Designing a nanobody against a CULT domain-containing protein

This site on a CULT domain-containing protein from jawed vertebrates poses a problem of charge and hydration. Its loops, strands and short helices are rich in acidic side chains, interspersed with arginines and nonpolar residues, and a binder must compensate for the water it displaces from the polar groups. All structures and binding outcomes described here were computed, not measured.

Target: MRLSVPLFGKMYGVVYVCVWLYWLFVSCRACGGAGEDDLLLCRSCGHEIASDSDARFIASRLALSHRNNTIIGDKRVPVQLFENPQGFQFEVVTFRRADVFKHWPADKHFTWYPGYSWTIATCPRCSAHLGWAFQPSEWPNTVTDAEFEESEQTFVALIIDRLLQENFASTLLMTPKSFRS

Starting nanobody: QVQLQESGGGLVQAGGSLRLSCAASGRTDRIKLIGWFRKAPGKEREFVAAIRWRFRSAYYADSVKGRFAFSRDNAKNTVYLQMNSLKPEDTAVYYCVARTGGTGYQLDEEFFQYWGQGTQVTVSS

The predicted pose of the binder on its target:
Amino acid sequence: MRLSVPLFGKMYGVVYVCVWLYWLFVSCRACGGAGEDDLLLCRSCGHEIASDSDARFIASRLALSHRNNTIIGDKRVPVQLFENPQGFQFEVVTFRRADVFKHWPADKHFTWYPGYSWTIATCPRCSAHLGWAFQPSEWPNTVTDAEFEESEQTFVALIIDRLLQENFASTLLMTPKSFRS
Amino acid sequence: QVQLQESGGGLVQAGGSLRLSCAASGRTDRIKLIGWFRKAPGKEREFVAAIRWRFRSAYYADSVKGRFAFSRDNAKNTVYLQMNSLKPEDTAVYYCVARTGGTGYQLDEEFFQYWGQGTQVTVSS
Repeated sequence: MRLSVPLFGKMYGVVYVCVWLYWLFVSCRACGGAGEDDLLLCRSCGHEIASDSDARFIASRLALSHRNNTIIGDKRVPVQLFENPQGFQFEVVTFRRADVFKHWPADKHFTWYPGYSWTIATCPRCSAHLGWAFQPSEWPNTVTDAEFEESEQTFVALIIDRLLQENFASTLLMTPKSFRS
Repeated sequence: QVQLQESGGGLVQAGGSLRLSCAASGRTDRIKLIGWFRKAPGKEREFVAAIRWRFRSAYYADSVKGRFAFSRDNAKNTVYLQMNSLKPEDTAVYYCVARTGGTGYQLDEEFFQYWGQGTQVTVSS
């Protein structure tokens, strides 16, 4: 376990390529606030998985560490590091919802979120493993997709290096290359 | 429960343009995919185009690619289909359709639960 323990308005993209280095314009809330979300895509096939507006930090005391140097859309989101029983490590960002296929029944063993059961979450287009969907452990092990999506208690943890941000250039220019601690 | 209201049909000469509108109401938070089917006289209904409700990906039938394009007004829960370079074979009743639930890549008509009343598009030669 652990935690530990430590650029401008858009009008078809092409017009704005030439001012990549103006960090004020990349961080411009008016540009992001024009109702345009930054999307997260499956890295393997480009399927649209989640919106930056749905990112929601849900802390776990079981995270090995976390870092706050990742920008999704116009906001800084914490990334949590977890390790599974086989020793593989995953950096995840939590979302209130994502377009993933969830593999019920849910399992409460080795959960990273105490009080929650998990399903494996995969890309609905190419079946790549993208993360885990979490539901309260007192729920039935199998629920419908509608029941999961309508609840305020559920969330999805997505493995960040298996996603691509739609607006690549702003992320590469502003965010230092992340590394594990 | 989703309700769909189409508008924007009419008569146009070949090579002309029309913009169809579809306003969604009711449980619009449940919509995954919204789009258009069409029914020409003597033909079965066919898929025209669809767009993911919360996303940007759009899917077009081969017969309309490059000529038809989606846009969206989130504040009005409305999608628009810009139809350019219209041909006489585009003549049909156009139905707005929506799908709730599931993942949004299946495009056969049985996967769309909600249908509008249709709007006539007529392209004269």

Numbering is sequential along each chain rather than by an antibody scheme. All edits were made in the binder, each time on the best design so far.

1. R52Y and F55I, both in CDR2, were together strongly disfavored by the calculation. Binder Arg52 had formed salt bridges with target Glu48 and Asp99, while Phe55 lay against target Leu39, Glu48, Ile49 and Ala50. The mutant had no reliable pose, and the penalty could not be assigned to either edit.

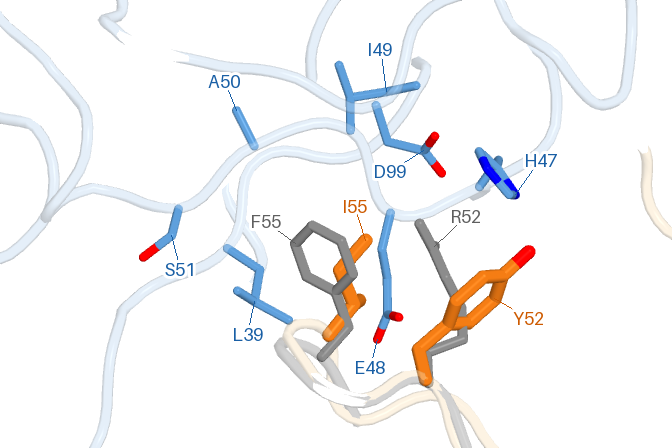
R52Y and F55I overlaid on the earlier pose near target Leu39, Glu48, Ile49 and Asp99, with old side chains gray, new ones orange and target residues blue. These views use one predicted model apiece and draw its polar contacts as dashes; the discussion ignores those that don't recur across predictions.

2. The calculation disfavored R52K on its own. Lysine kept the charge that had faced target Glu48 and Asp99, yet could not be modelled in a convincing complex. Side-chain shape and hydrogen-bond geometry probably mattered more than charge alone.

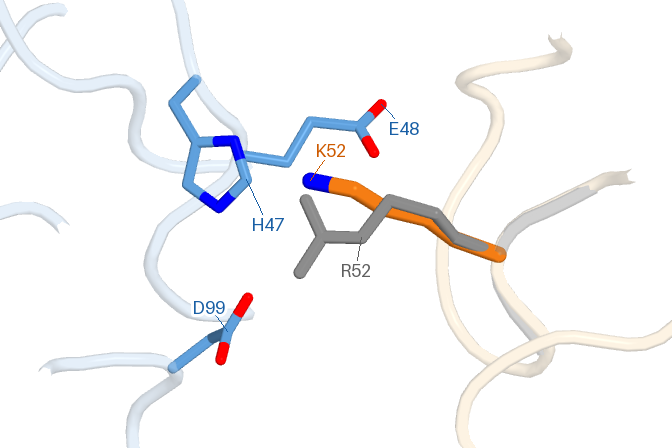
R52K overlaid on the earlier pose beside target His47, Glu48 and Asp99.

3. R56Y, also in CDR2, was heavily disfavored. The arginine had paired with target Glu166, rested on Leu39 and hydrogen-bonded to the Asp37 backbone, while its own backbone bonded to Glu48. Tyrosine gave no dependable pose, perhaps because a rigid, neutral ring could not replace that long cationic reach.

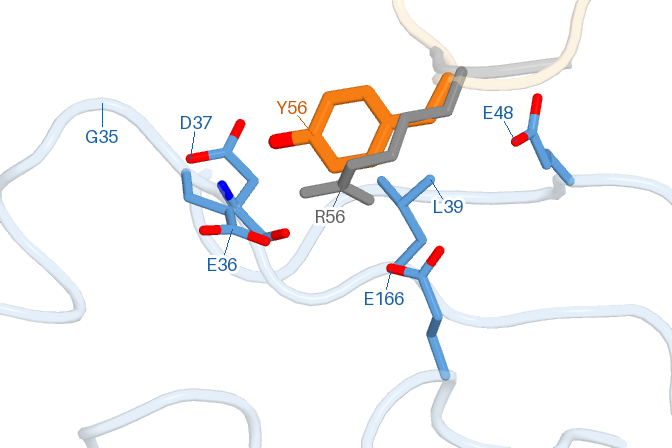
R56Y overlaid on the earlier pose near target Asp37, Leu39, Glu48 and Glu166.

4. Y105A in CDR3 made essentially no difference to the calculation. The tyrosine had leaned on target Pro124, and alanine made no lasting contact, suggesting that the ring contributed little in this pose. Tyr105 was retained.

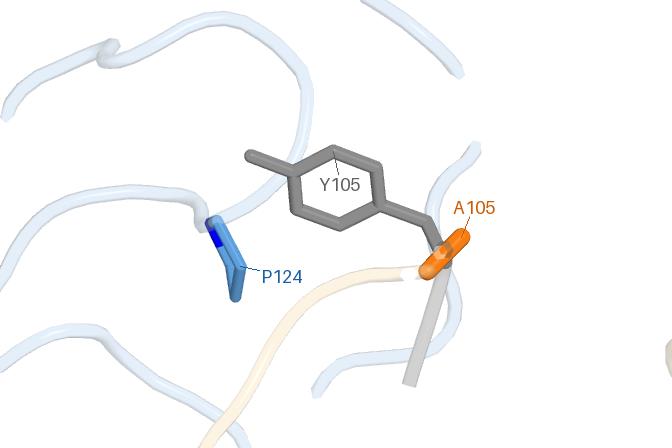
Y105A beside target Pro124.

5. F55R in CDR2 was strongly disfavored. The phenylalanine had covered a largely nonpolar patch around target Leu39, Ile49 and Ala50, and the arginine mutant could not be placed with confidence. Burying a charge there was probably costly, despite the neighboring target Glu48.

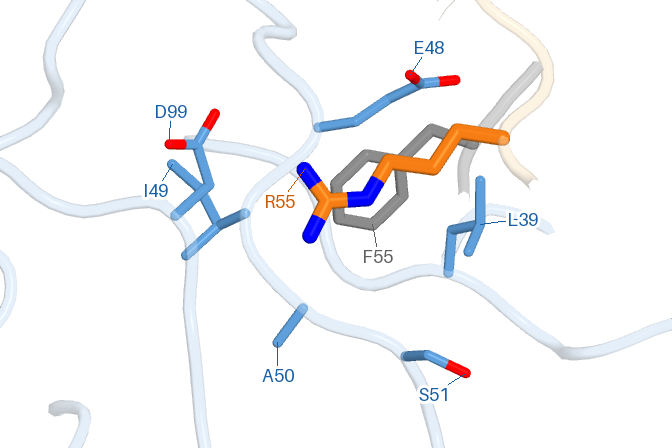
F55R overlaid on the earlier pose near target Leu39, Glu48, Ile49 and Ala50.

6. The calculation favored K32W in CDR1 combined with R54K in CDR2, and this mutant became the best design so far. Lys32 had formed a salt bridge with target Glu149; tryptophan hydrogen-bonded to it and packed against it and target Arg97, Ala98 and Asp99. Binder Arg54 had paired with target Asp54 but crowded the like-charged Arg97, whereas lysine only grazed target Asp37 and Leu39. The pose shifted, with binder Arg27 and Arg30 reaching target Glu152 and Arg30 losing its salt bridge to Glu150. Broader packing and less repulsion were both plausible causes, but neither edit was tested alone.

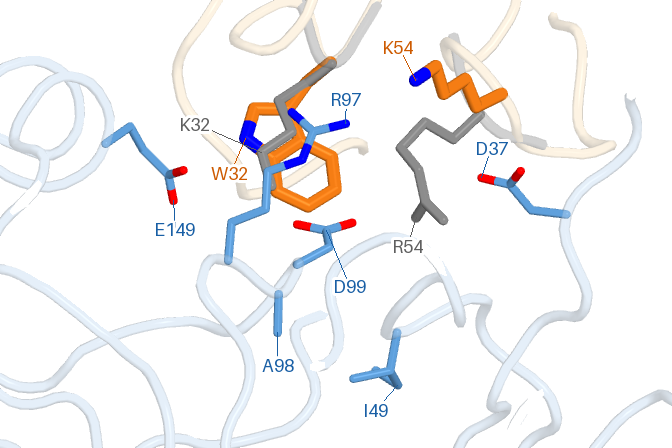
K32W and R54K with the old binder overlaid on the new pose, near target Asp37, Arg97, Ala98, Asp99 and Glu149.

7. R52H was favored and carried forward. The compact histidine gave up arginine's salt bridges to target Glu48 and Asp99, instead hydrogen-bonding to Asp99 and packing against it. The pose moved again: binder Arg99 paired with target Glu149 and Phe55 gained contact with Ile49, while Arg56 left Asp37 and Leu39. Given the earlier lysine and tyrosine results, fit seemed more important than charge here, although those mutants came from a different background.

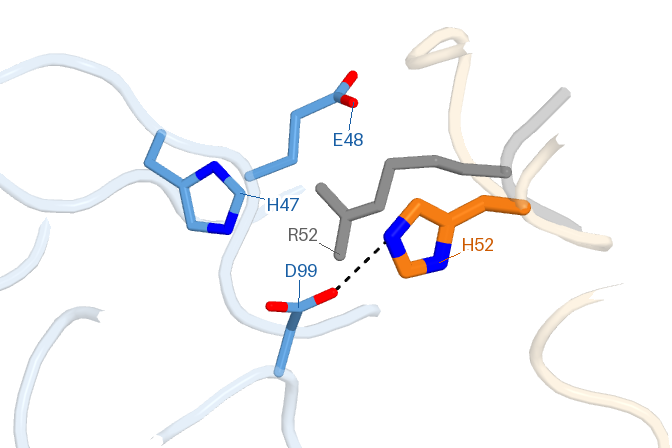
R52H beside target His47, Glu48 and Asp99.

8. R30Y in CDR1 was sharply disfavored. Although near target Arg96, the arginine had formed salt bridges with Glu150 and Glu152 and a backbone hydrogen bond to Arg97. Tyrosine merely brushed Arg97. Binder Arg99, Thr100 and Gly102 also lost bonds to the target, suggesting that Arg30 helped hold CDR3 in place.

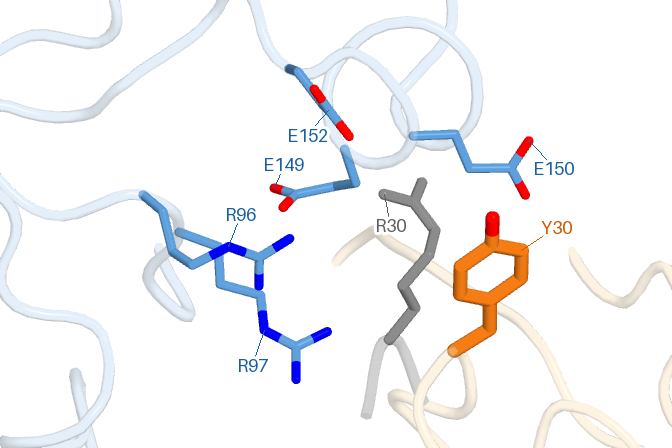
R30Y among target Arg96, Arg97, Glu150 and Glu152.

9. The calculation also strongly disfavored R30N. Asparagine preserved the backbone bond to target Arg97, but both salt bridges and the same CDR3 bonds disappeared. New contacts, including one from binder Trp32 to target Asp99, did not compensate. A small polar residue thus did not rescue the position, which pointed to a need for positive charge.

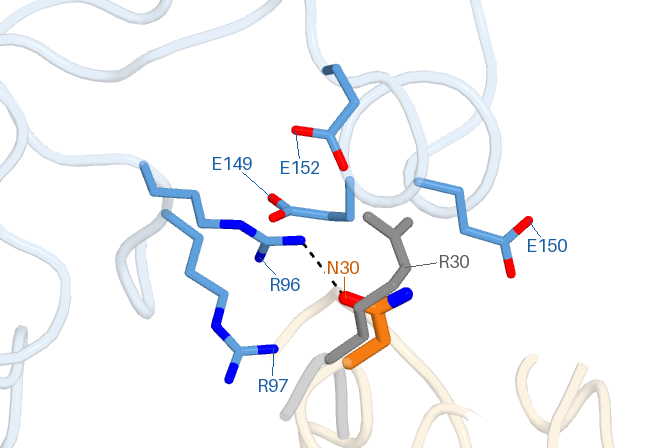
R30N among target Arg96, Arg97, Glu150 and Glu152.

10. R99P in CDR3 was heavily disfavored. Binder Arg99 had paired with target Glu149, and the mutant yielded no trustworthy pose. Proline removed the charge and constrained the backbone at the base of the loop, and either could have been responsible.

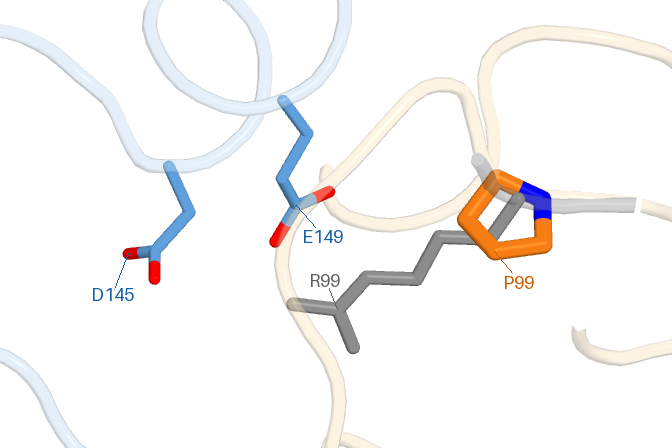
R99P overlaid on the earlier pose near target Asp145 and Glu149.

11. G102S, further along CDR3, was disfavored by a wide margin. Glycine had made a backbone hydrogen bond to target Glu149. Serine bonded to target Lys102, Glu149 and Asp145, but binder His52 lost its hold on target Asp99. Even this small side chain may have displaced a closely fitted loop, outweighing the added bonds.

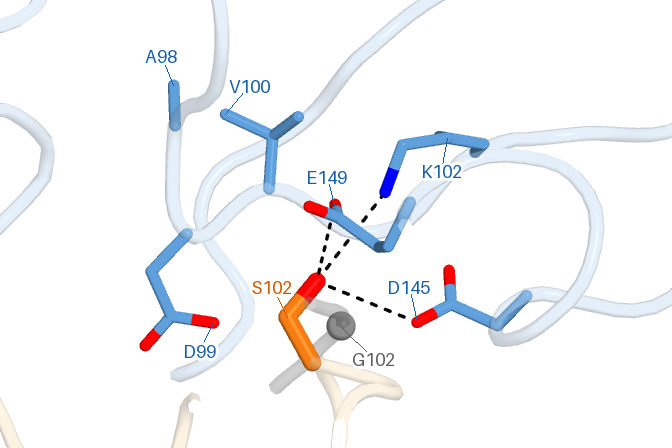
G102S near target Asp99, Lys102, Asp145 and Glu149.

12. The calculation favored T100P in CDR3, making it the best design so far. Threonine had hydrogen-bonded to target Glu150 and the Glu149 backbone. Proline traded these bonds for packing on Glu149 and kept the backbone bond to target Arg97. Its ring may have stiffened the loop in a shape already suited to the site.

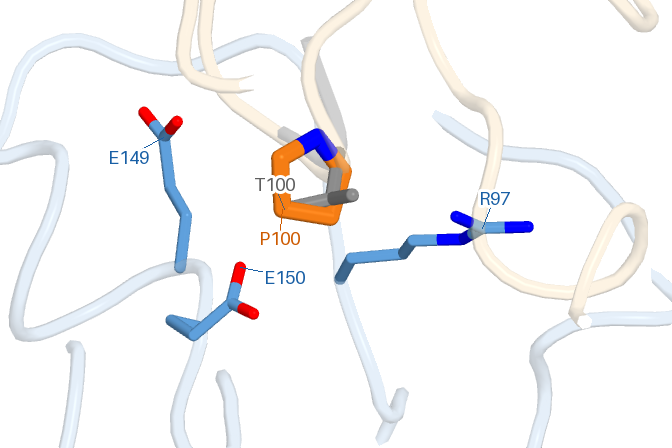
T100P beside target Arg97, Glu149 and Glu150.

13. T103N in CDR3 was strongly disfavored. Threonine had hydrogen-bonded to target Asp99 while nestling against it, Phe101 and Pro124. No credible pose emerged with asparagine, which can form hydrogen bonds but lacks the branched shape and methyl group that probably suited this partly nonpolar spot.

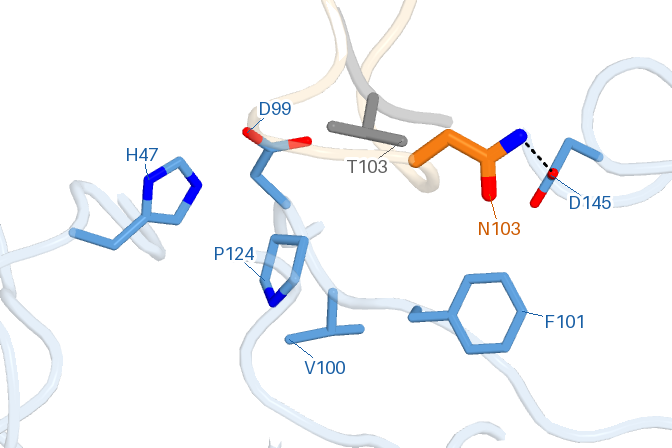
T103N near target Asp99, Phe101 and Pro124.

14. Together, P100L and G104L in CDR3 were disfavored. Leu100 kept the backbone bond to target Arg97 but packed on Glu150 instead of Glu149, while Leu104, like glycine, scarcely reached target Asp99. Binder Arg99 gained a salt bridge to target Asp145, but Arg30 lost its salt bridge, and Tyr114 its hydrogen bond, to target Glu150. Leu100 may have crowded that glutamate, though the edits were not separated.

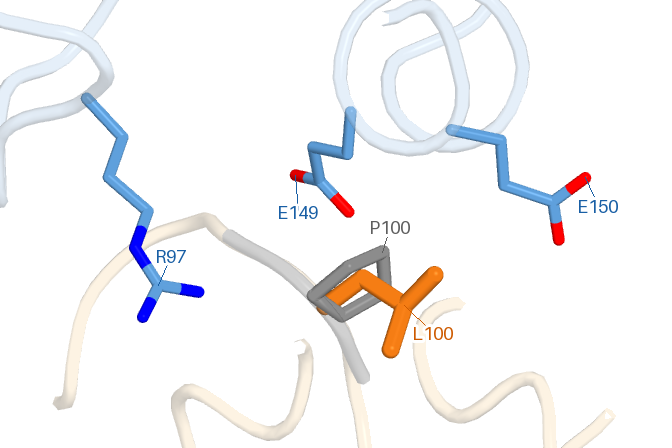
P100L beside target Arg97, Glu149 and Glu150.

15. The calculation disfavored G104Q. Where glycine had skimmed target Asp99, glutamine packed on target His47, and binder Arg56 regained Asp37 and Leu39. However, binder Asp29 lost its backbone bond to target Arg97, and His52 its packing on Asp99. As in the leucine mutant, an added side chain may have disturbed the seating of the loops.

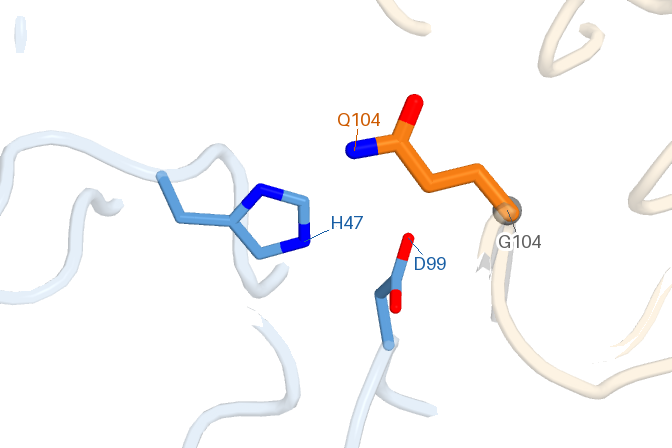
G104Q near target His47 and Asp99.

16. Q113W, near the end of CDR3, was strongly disfavored. Glutamine had rested on Ala146 in a target helix, and the mutant's pose was uncertain. The indole may have been too bulky, but that one modest contact did little to explain so large a penalty.

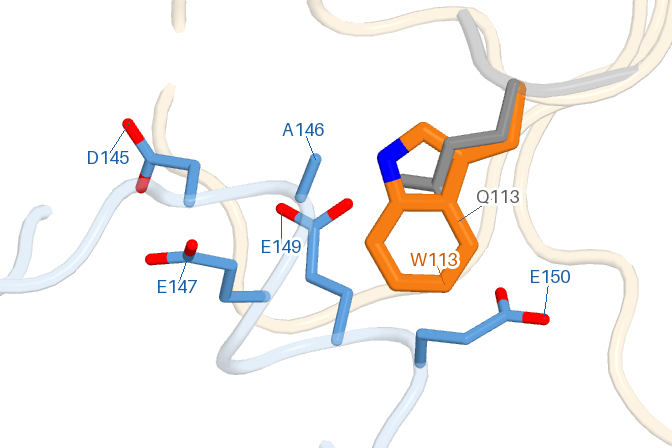
Q113W overlaid on the earlier pose near target Asp145, Ala146 and Glu149.

17. R30K in CDR1 was neither favored nor disfavored, and arginine was retained. Lysine kept the salt bridge to target Glu150 and the backbone bond to Arg97, while losing the pairing with Glu152 and the proximity to Arg96. Set beside tyrosine and asparagine, it suggested that a cation reaching Glu150 was the main requirement.

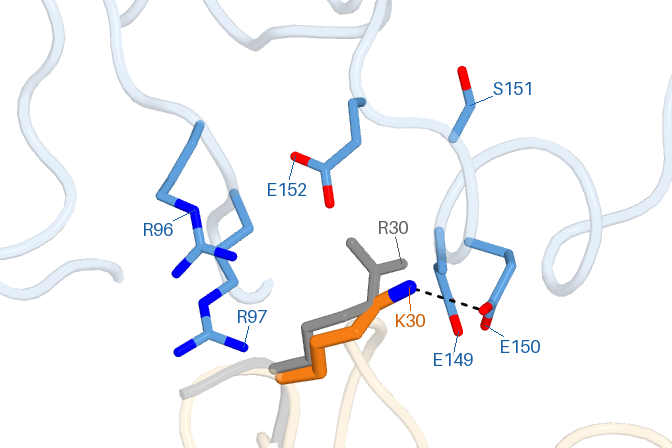
R30K among target Arg96, Arg97, Glu150 and Glu152.

The best design overall came from mutant 12 and carried K32W, R52H, R54K and T100P. The calculation strongly favored it over the starting nanobody and modelled its interface with confidence.

Final nanobody: QVQLQESGGGLVQAGGSLRLSCAASGRTDRIWLIGWFRKAPGKEREFVAAIHWKFRSAYYADSVKGRFAFSRDNAKNTVYLQMNSLKPEDTAVYYCVARPGGTGYQLDEEFFQYWGQGTQVTVSS

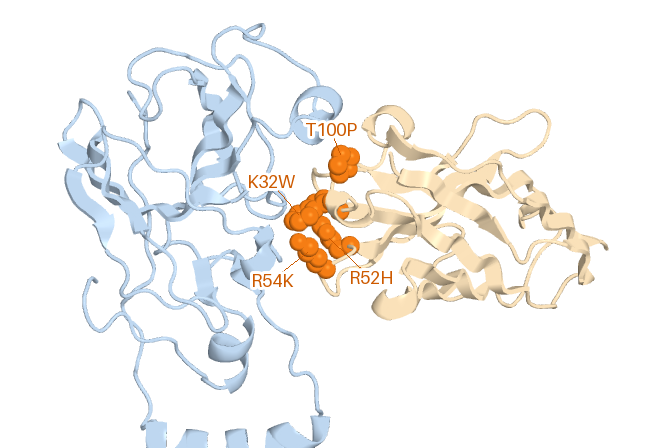
The whole final complex, with the target pale blue, the binder pale orange and side chains that differ from the start as orange spheres.

For this target, the predictions favor precisely placed cations: arginine or lysine at binder position 30 for target Glu150, Arg99 for Glu149 and Arg56 for Glu166. They favor Phe55 over the target's Leu39, Ile49 and Ala50 patch, and His52 and Thr103 against target Asp99. Binder Trp32 across target Arg97 to Asp99 is favored as part of a pair with Lys54. CDR3 is predicted to do best with proline at 100 and glycine at 102 and 104. Tyr105 was dispensable in the starting pose, but packed more widely in the final one and was not retested.

The predictions argue against neutral residues at binder position 30, lysine at 52, a positive charge at 55, tyrosine at 56, proline at 99, asparagine at 103 and tryptophan at 113. They also discourage adding side chains at the two CDR3 glycines, where new contacts came at the expense of existing ones.